# Interface swaps in a nanobody designed against PRTRC system protein C

The target is PRTRC system protein C from Cyanobacteriota.

Target sequence: MTSKKKVLISFEGQQHPVDEEIANDDNELRKLLTTYYPDCANADIIRKPGELITVAKRNGSKGVK

Starting nanobody, numbered sequentially along the chain: EVQLVESGGGVVQPGGSLRLSCAASGFTMSIEDMYWYRQAAGIERELIASIDEDGNPRYVDSVKGRFTISRDNSENTMYLQMNSLRAEDTGLYYCAAGVLGPSGFGVLYWGQGTLVTVSS

Computed backbone of the complex, before any changes:
């Protein structure tokens, strides 16, 4: 039996399940998100105790909607 | 298509119990992480419980010991047993499914919510 662990991350006000090994590595997480959201190449990854991992885009993203 | 339908909400007195159900279709619940969220008036929706594909539950401190998440794989249904209910448990309760794509990135799928009101 192979368990595929997931964690939730928060990005642009939405929560996404992500493979745990990827989510726990800043570079891998940024690479994964950049595949779907090119503006995440230099995103900040914020890890606070008791809170979901938060990914924040820098200026120059898709803009405010 | 993925669908989640919550049921079991209602009005109960403090100290009472309710069991919420989340019926899933369009995917196999047993191989995904499943979640319960709640939303009280004026507050952002908050995660309160989860169950992973191995059946391991997790709870936030405010519900630990009072709420029990479980899953019936034969019915593709998740439950939330809520005991010792308090007024602050009042809110809309949503189930959610964490479905990963092949790259390890996924989305949450949401139900419509079921209302729980705890009042004397």

All structures and binding effects described here are computed, and only experiments could confirm them.

## Trial 1. L108N

Binder L108, in CDR3, rests against target L8, Q15 and P17. With asparagine here, the variant is expected to be a much weaker binder than the starting design, which remains the parent, the best design so far. No reliable binding pose emerges. The polar amide probably suits the nonpolar surfaces of target L8 and P17 poorly.

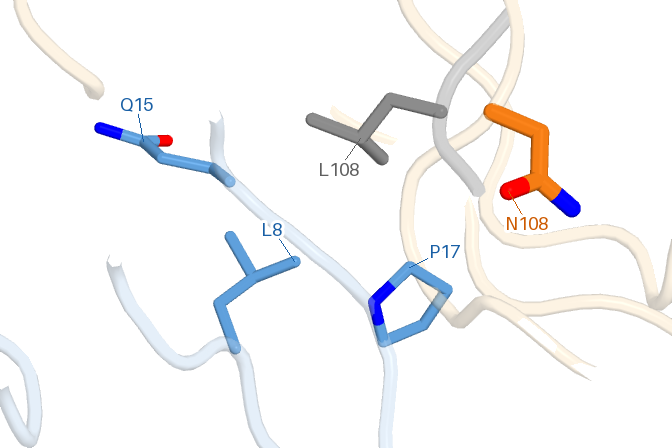
L108N is overlaid on the parent's pose, with the old side chain in gray, the new one in orange, and target L8, Q15 and P17 in blue. In every panel, a dashed line is a polar contact in that particular model; the description keeps to bonds found in a majority of the models.

## Trial 2. G98D

This swap places aspartate at CDR3 residue G98, which only grazes target P17. A much weaker binder is expected, and the parent is retained. The complex can no longer be modelled with confidence, possibly because a carboxylate is hard to accommodate or hydrate where there was no side chain.

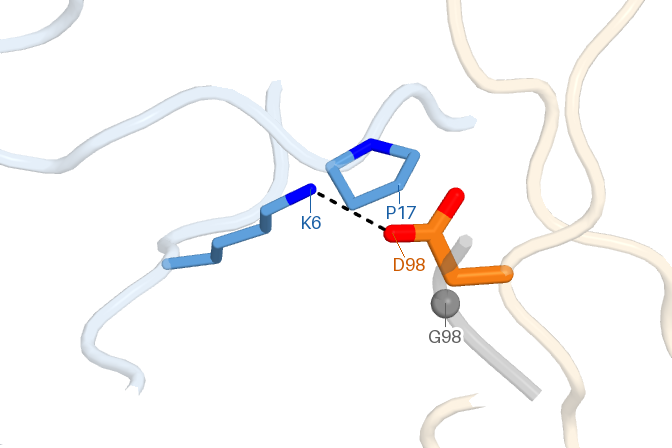
G98D is shown with target K6 and P17.

## Trial 3. D33F

In CDR1, binder D33 lies against target K6 and is replaced by phenylalanine. The variant is expected to be a much weaker binder and is set aside. Its placement on the target is uncertain, but losing a negative charge beside the lysine may contribute.

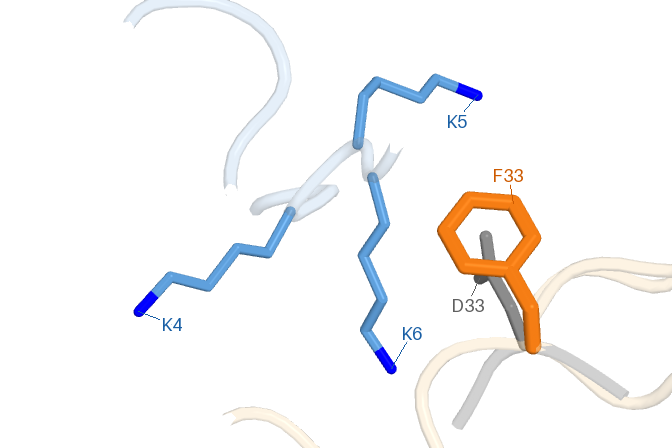
D33F is overlaid on the parent's pose near target K4, K5 and K6.

## Trial 4. E53D

Binder E53, in CDR2, touches target S3, and aspartate shortens it while keeping its charge. The expected result is a binder of about equal strength, so the parent keeps E53. D53 forms a hydrogen bond to target S3, and either acid appears adequate in this setting.

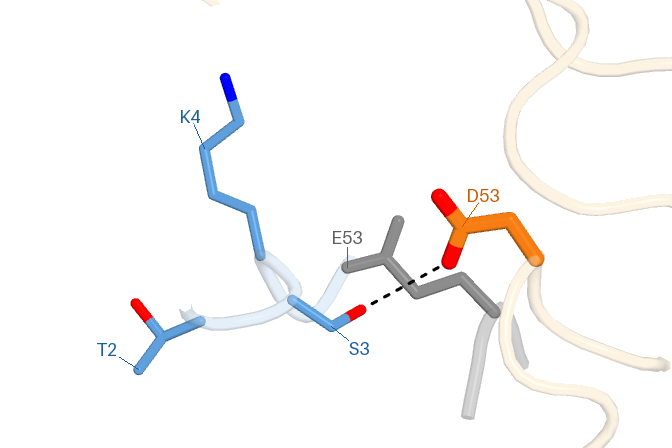
E53D is shown with target T2, S3 and K4.

## Trial 5. G104I

The backbone of CDR3 residue G104 hydrogen-bonds to the backbone of target D19. Swapping in isoleucine is expected to give a much weaker binder, and glycine stays. No dependable pose is obtained. A bulky, β-branched residue probably obstructs the close approach or the loop shape that this bond requires.

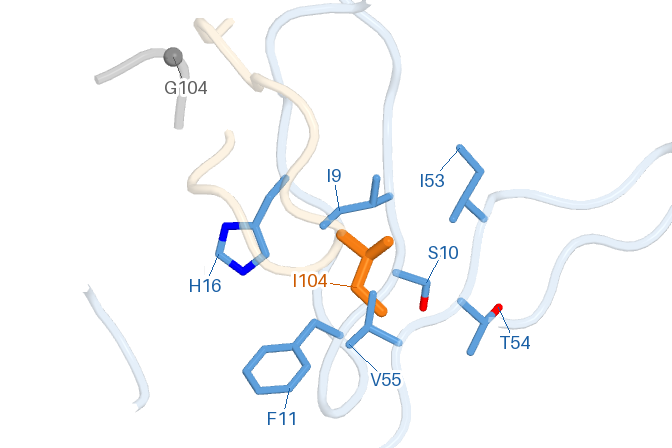
G104I is overlaid on the parent's pose, with target residues including I9, F11 and H16.

## Trial 6. V107F

Binder V107, in CDR3, makes only glancing contact with target H16 and P17. The phenylalanine variant is expected to be a stronger binder and becomes the parent. F107 settles against target H16 and Y36, suggesting that its ring reaches an aromatic surface that valine is too short to cover.

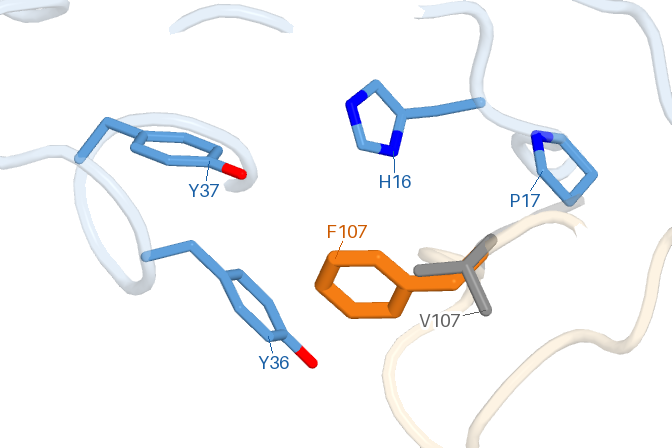
V107F is shown with target H16, P17, Y36 and Y37.

## Trial 7. G101E

Glutamate replaces CDR3 residue G101, which has no persistent contact with the target. A stronger binder is expected, and the swap joins V107F in the parent. E101 lies against target Y36 and hydrogen-bonds to it. The gain plausibly reflects the dual character of tyrosine, whose ring suits the methylene groups of glutamate and whose hydroxyl suits the carboxylate.

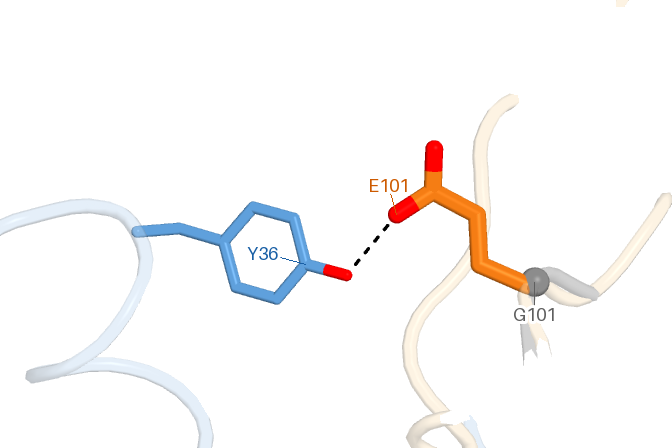
G101E is shown with target Y36.

## Trial 8. G104I

Isoleucine is now tried in the parent carrying E101 and F107, where binder G104 still pairs with the backbone of target D19. This variant is expected to be a much weaker binder and is dropped. It again lacks a well-defined pose, so the added contacts with target Y36 apparently cannot compensate.

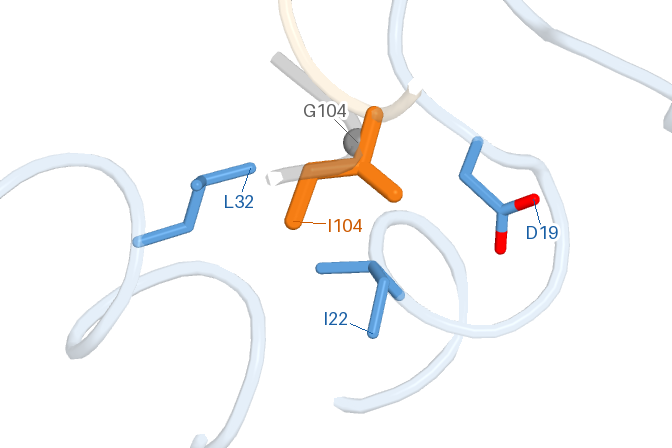
G104I is shown with target D19, I22 and L32.

## Trial 9. F105V

Binder F105, in CDR3, nestles among target strand residues H16 and V18, helix residues L32, L33 and Y36, and loop residue Y37. Reducing it to valine is expected to make a much weaker binder, so F105 is kept.

V105 still touches target V18, L32 and Y36 but no longer reaches H16, L33 or Y37. Elsewhere, binder E101 stops resting on target Y36, while binder E53 gains a hydrogen bond to the backbone of target K4. Valine probably leaves this largely hydrophobic pocket underfilled.

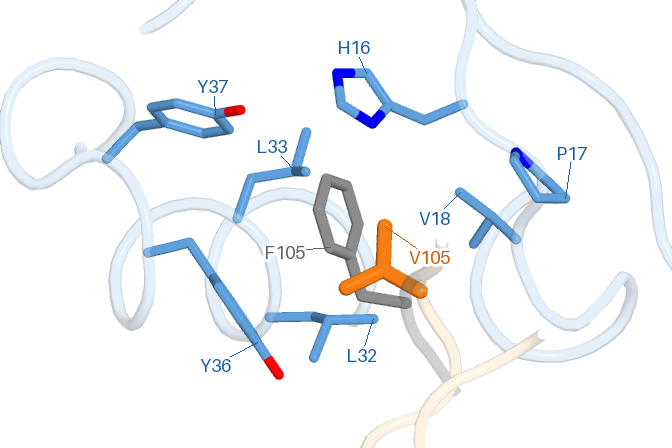
F105V is shown with target residues including H16, V18, L32, L33, Y36 and Y37.

## Trial 10. L100F

In this parent, CDR3 residue L100 contacts target K6, P17 and V18. With phenylalanine in its place, the design is expected to be a weaker binder and is not carried forward. F100 keeps target K6 and P17 but loses V18, while binder L47 gains contact with target L8. The flat ring may fit this site less closely than branched leucine.

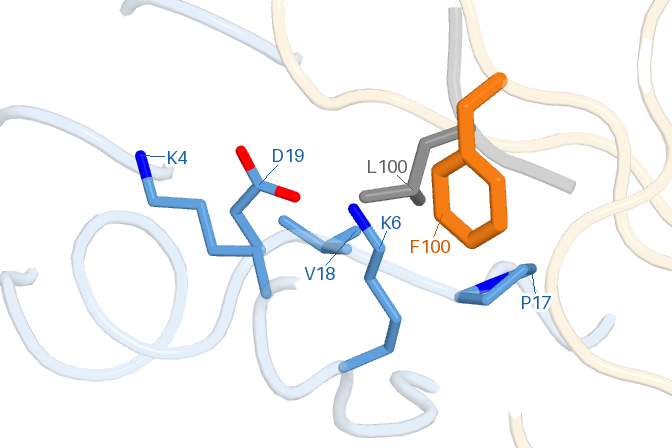
L100F is shown with target K4, K6, P17, V18 and D19.

## Trial 11. D33Y and L100D

Tyrosine replaces binder D33, which touches target K6, and aspartate replaces binder L100, which touches target K6, P17 and V18. Together the swaps are expected to yield a much weaker binder, leaving the parent unchanged.

Y33 contacts target K6 and hydrogen-bonds to its backbone, so a ring can apparently fit at this position. D100 forms a salt bridge with the same lysine, but loses target P17 and V18 and sits near the like charge of target D19. Binder E32 also loses its salt bridge to target K6, and binder R58 comes close to the similarly positive target K5. Lost nonpolar contact and charge repulsion probably outweigh the new bonds, although the two swaps cannot be judged separately.

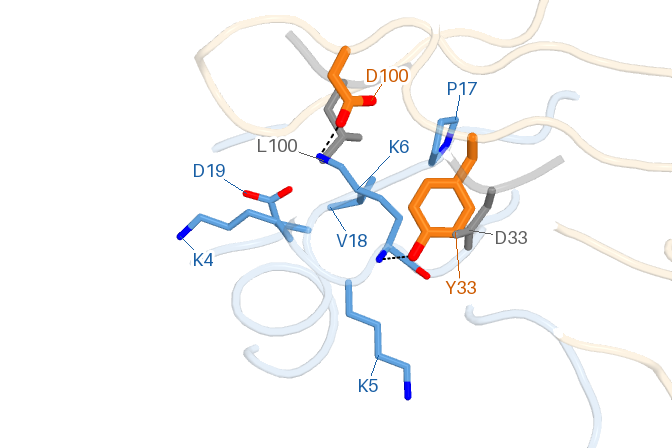
D33Y and L100D are shown with target K4, K5, K6, P17, V18 and D19.

## Trial 12. G106E

CDR3 residue G106 uses its backbone to hydrogen-bond to target H16 and to the backbone of target P17. The glutamate variant is expected to be a much weaker binder, and the parent stands. No convincing complex is predicted. The loop probably runs too close to the target strand here to accept a long, charged side chain.

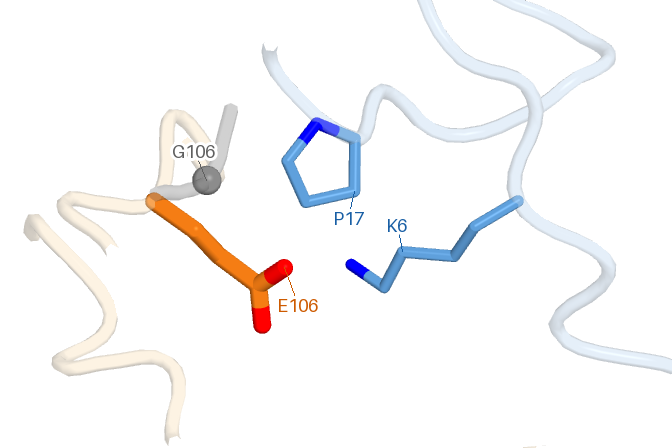
G106E is shown with target K6 and P17.

## Trial 13. E32D and R58E

In CDR1, aspartate replaces binder E32, which forms a salt bridge with target K6. In CDR2, glutamate replaces binder R58, which has no lasting target contact. The double variant is expected to be a stronger binder, and both swaps pass into the parent.

D32 keeps the salt bridge and also lies against target K6. E58 forms a salt bridge with target K5, and the unchanged binder E53 gains one with target K6. Better charge matching with these lysines is the likely reason, though neither swap is tested alone.

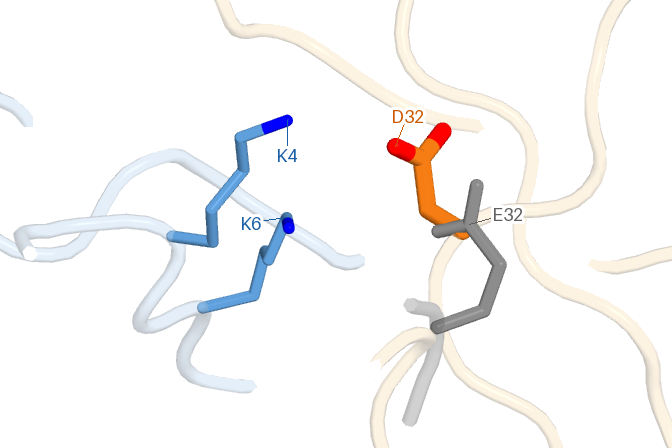
E32D is shown with target K4 and K6.

## Trial 14. D32W

Binder D32, which touches target K6 and pairs with its charge, is swapped for tryptophan. The expectation is a much weaker binder, so D32 remains. The variant has no trustworthy pose. A large neutral ring presumably fits poorly where both aspartate and glutamate can engage the lysine.

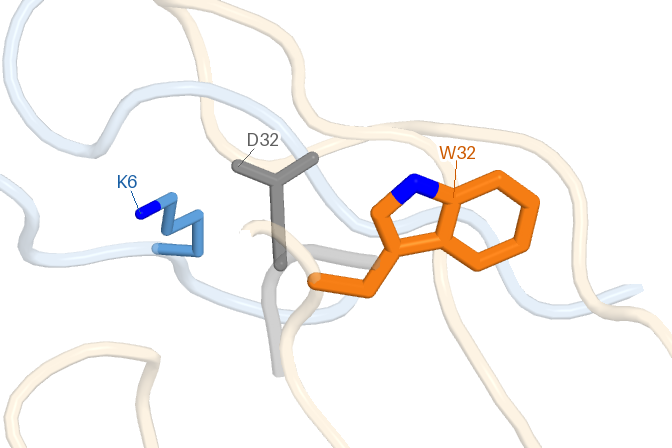
D32W is overlaid on the parent's pose beside target K6.

## Trial 15. D54T

CDR2 residue D54 hydrogen-bonds to target S3 in the starting design but has no consistent contact in the parent. With threonine here, the design is expected to be neither a stronger nor a weaker binder to any clear degree, and D54 is retained. T54 only brushes target S3, and binder D32 loses its salt bridge with target K6. That bridge may be dispensable when other acidic residues lie nearby.

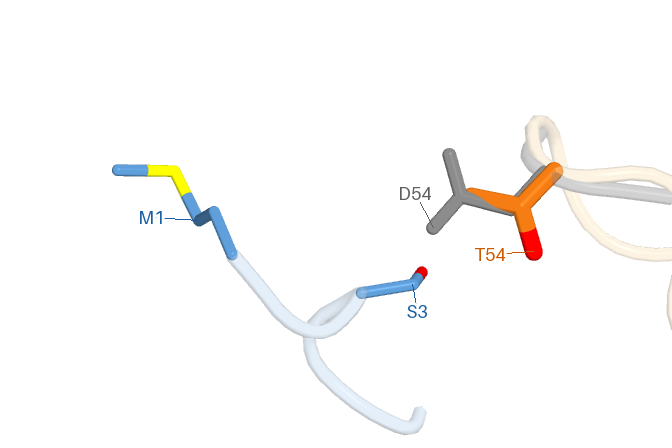
D54T is shown with target M1 and S3.

## Trial 16. G104I

With D32 and E58 now in the parent, isoleucine replaces binder G104, still the backbone partner of target D19. The result is expected to be a much weaker binder and is not kept. The pose is again unresolved. The same outcome in three different parents points to a local constraint on space or backbone geometry.

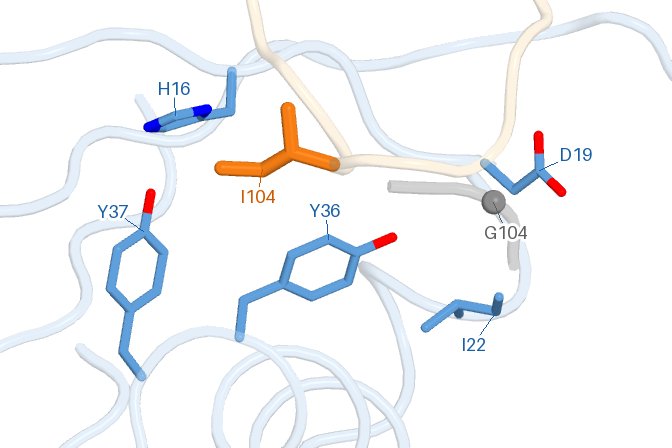
G104I is overlaid on the parent's pose with target H16, D19, I22, Y36 and Y37.

## The resulting design

The best design overall comes from trial 13 and carries E32D, R58E, G101E and V107F. It is expected to be a much stronger binder than the starting nanobody, and its interface is predicted with confidence.

Final sequence: EVQLVESGGGVVQPGGSLRLSCAASGFTMSIDDMYWYRQAAGIERELIASIDEDGNPEYVDSVKGRFTISRDNSENTMYLQMNSLRAEDTGLYYCAAGVLEPSGFGFLYWGQGTLVTVSS

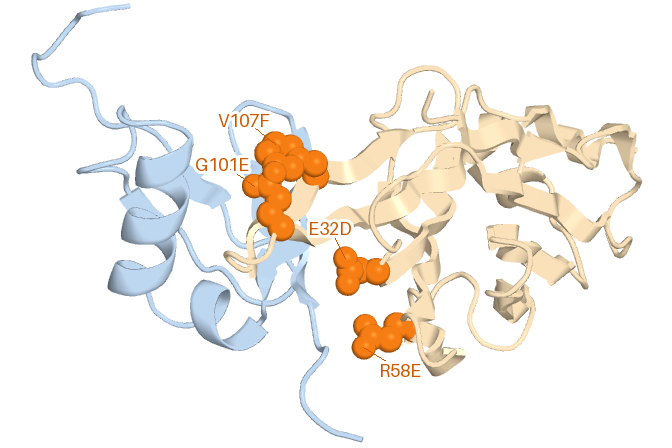
The final complex is shown with the target in pale blue, the binder in pale orange, and the side chains that differ from the start as orange spheres.

## What the predictions favor

The predictions favor a CDR3 that covers the target's nonpolar surface with closely fitting side chains. Binder F105 fills the pocket between strand and helix, F107 lies on target H16 and Y36, and leucines at 100 and 108 both meet target P17. Binder E101 adds a hydrogen bond to target Y36. Glycine is favored at binder positions 104 and 106, where the backbone bonds directly to the target, and also at 98.

Outside CDR3, the favored design presents acidic residues at 32, 33, 53 and 58 toward target K5 and K6, while position 54 tolerates threonine. Binder Y35, Y37 and S103 contact target L8, Q15 and Y36, respectively, but their preferences are untested.

The predictions argue against bulky or charged replacements for the three retained glycines, a small side chain at 105, a polar one at 108, a ring at 100, and aromatic residues in place of the acids at 32 and 33. Added negative charge appears most useful where it finds a partner without displacing a hydrophobic contact or approaching target D19.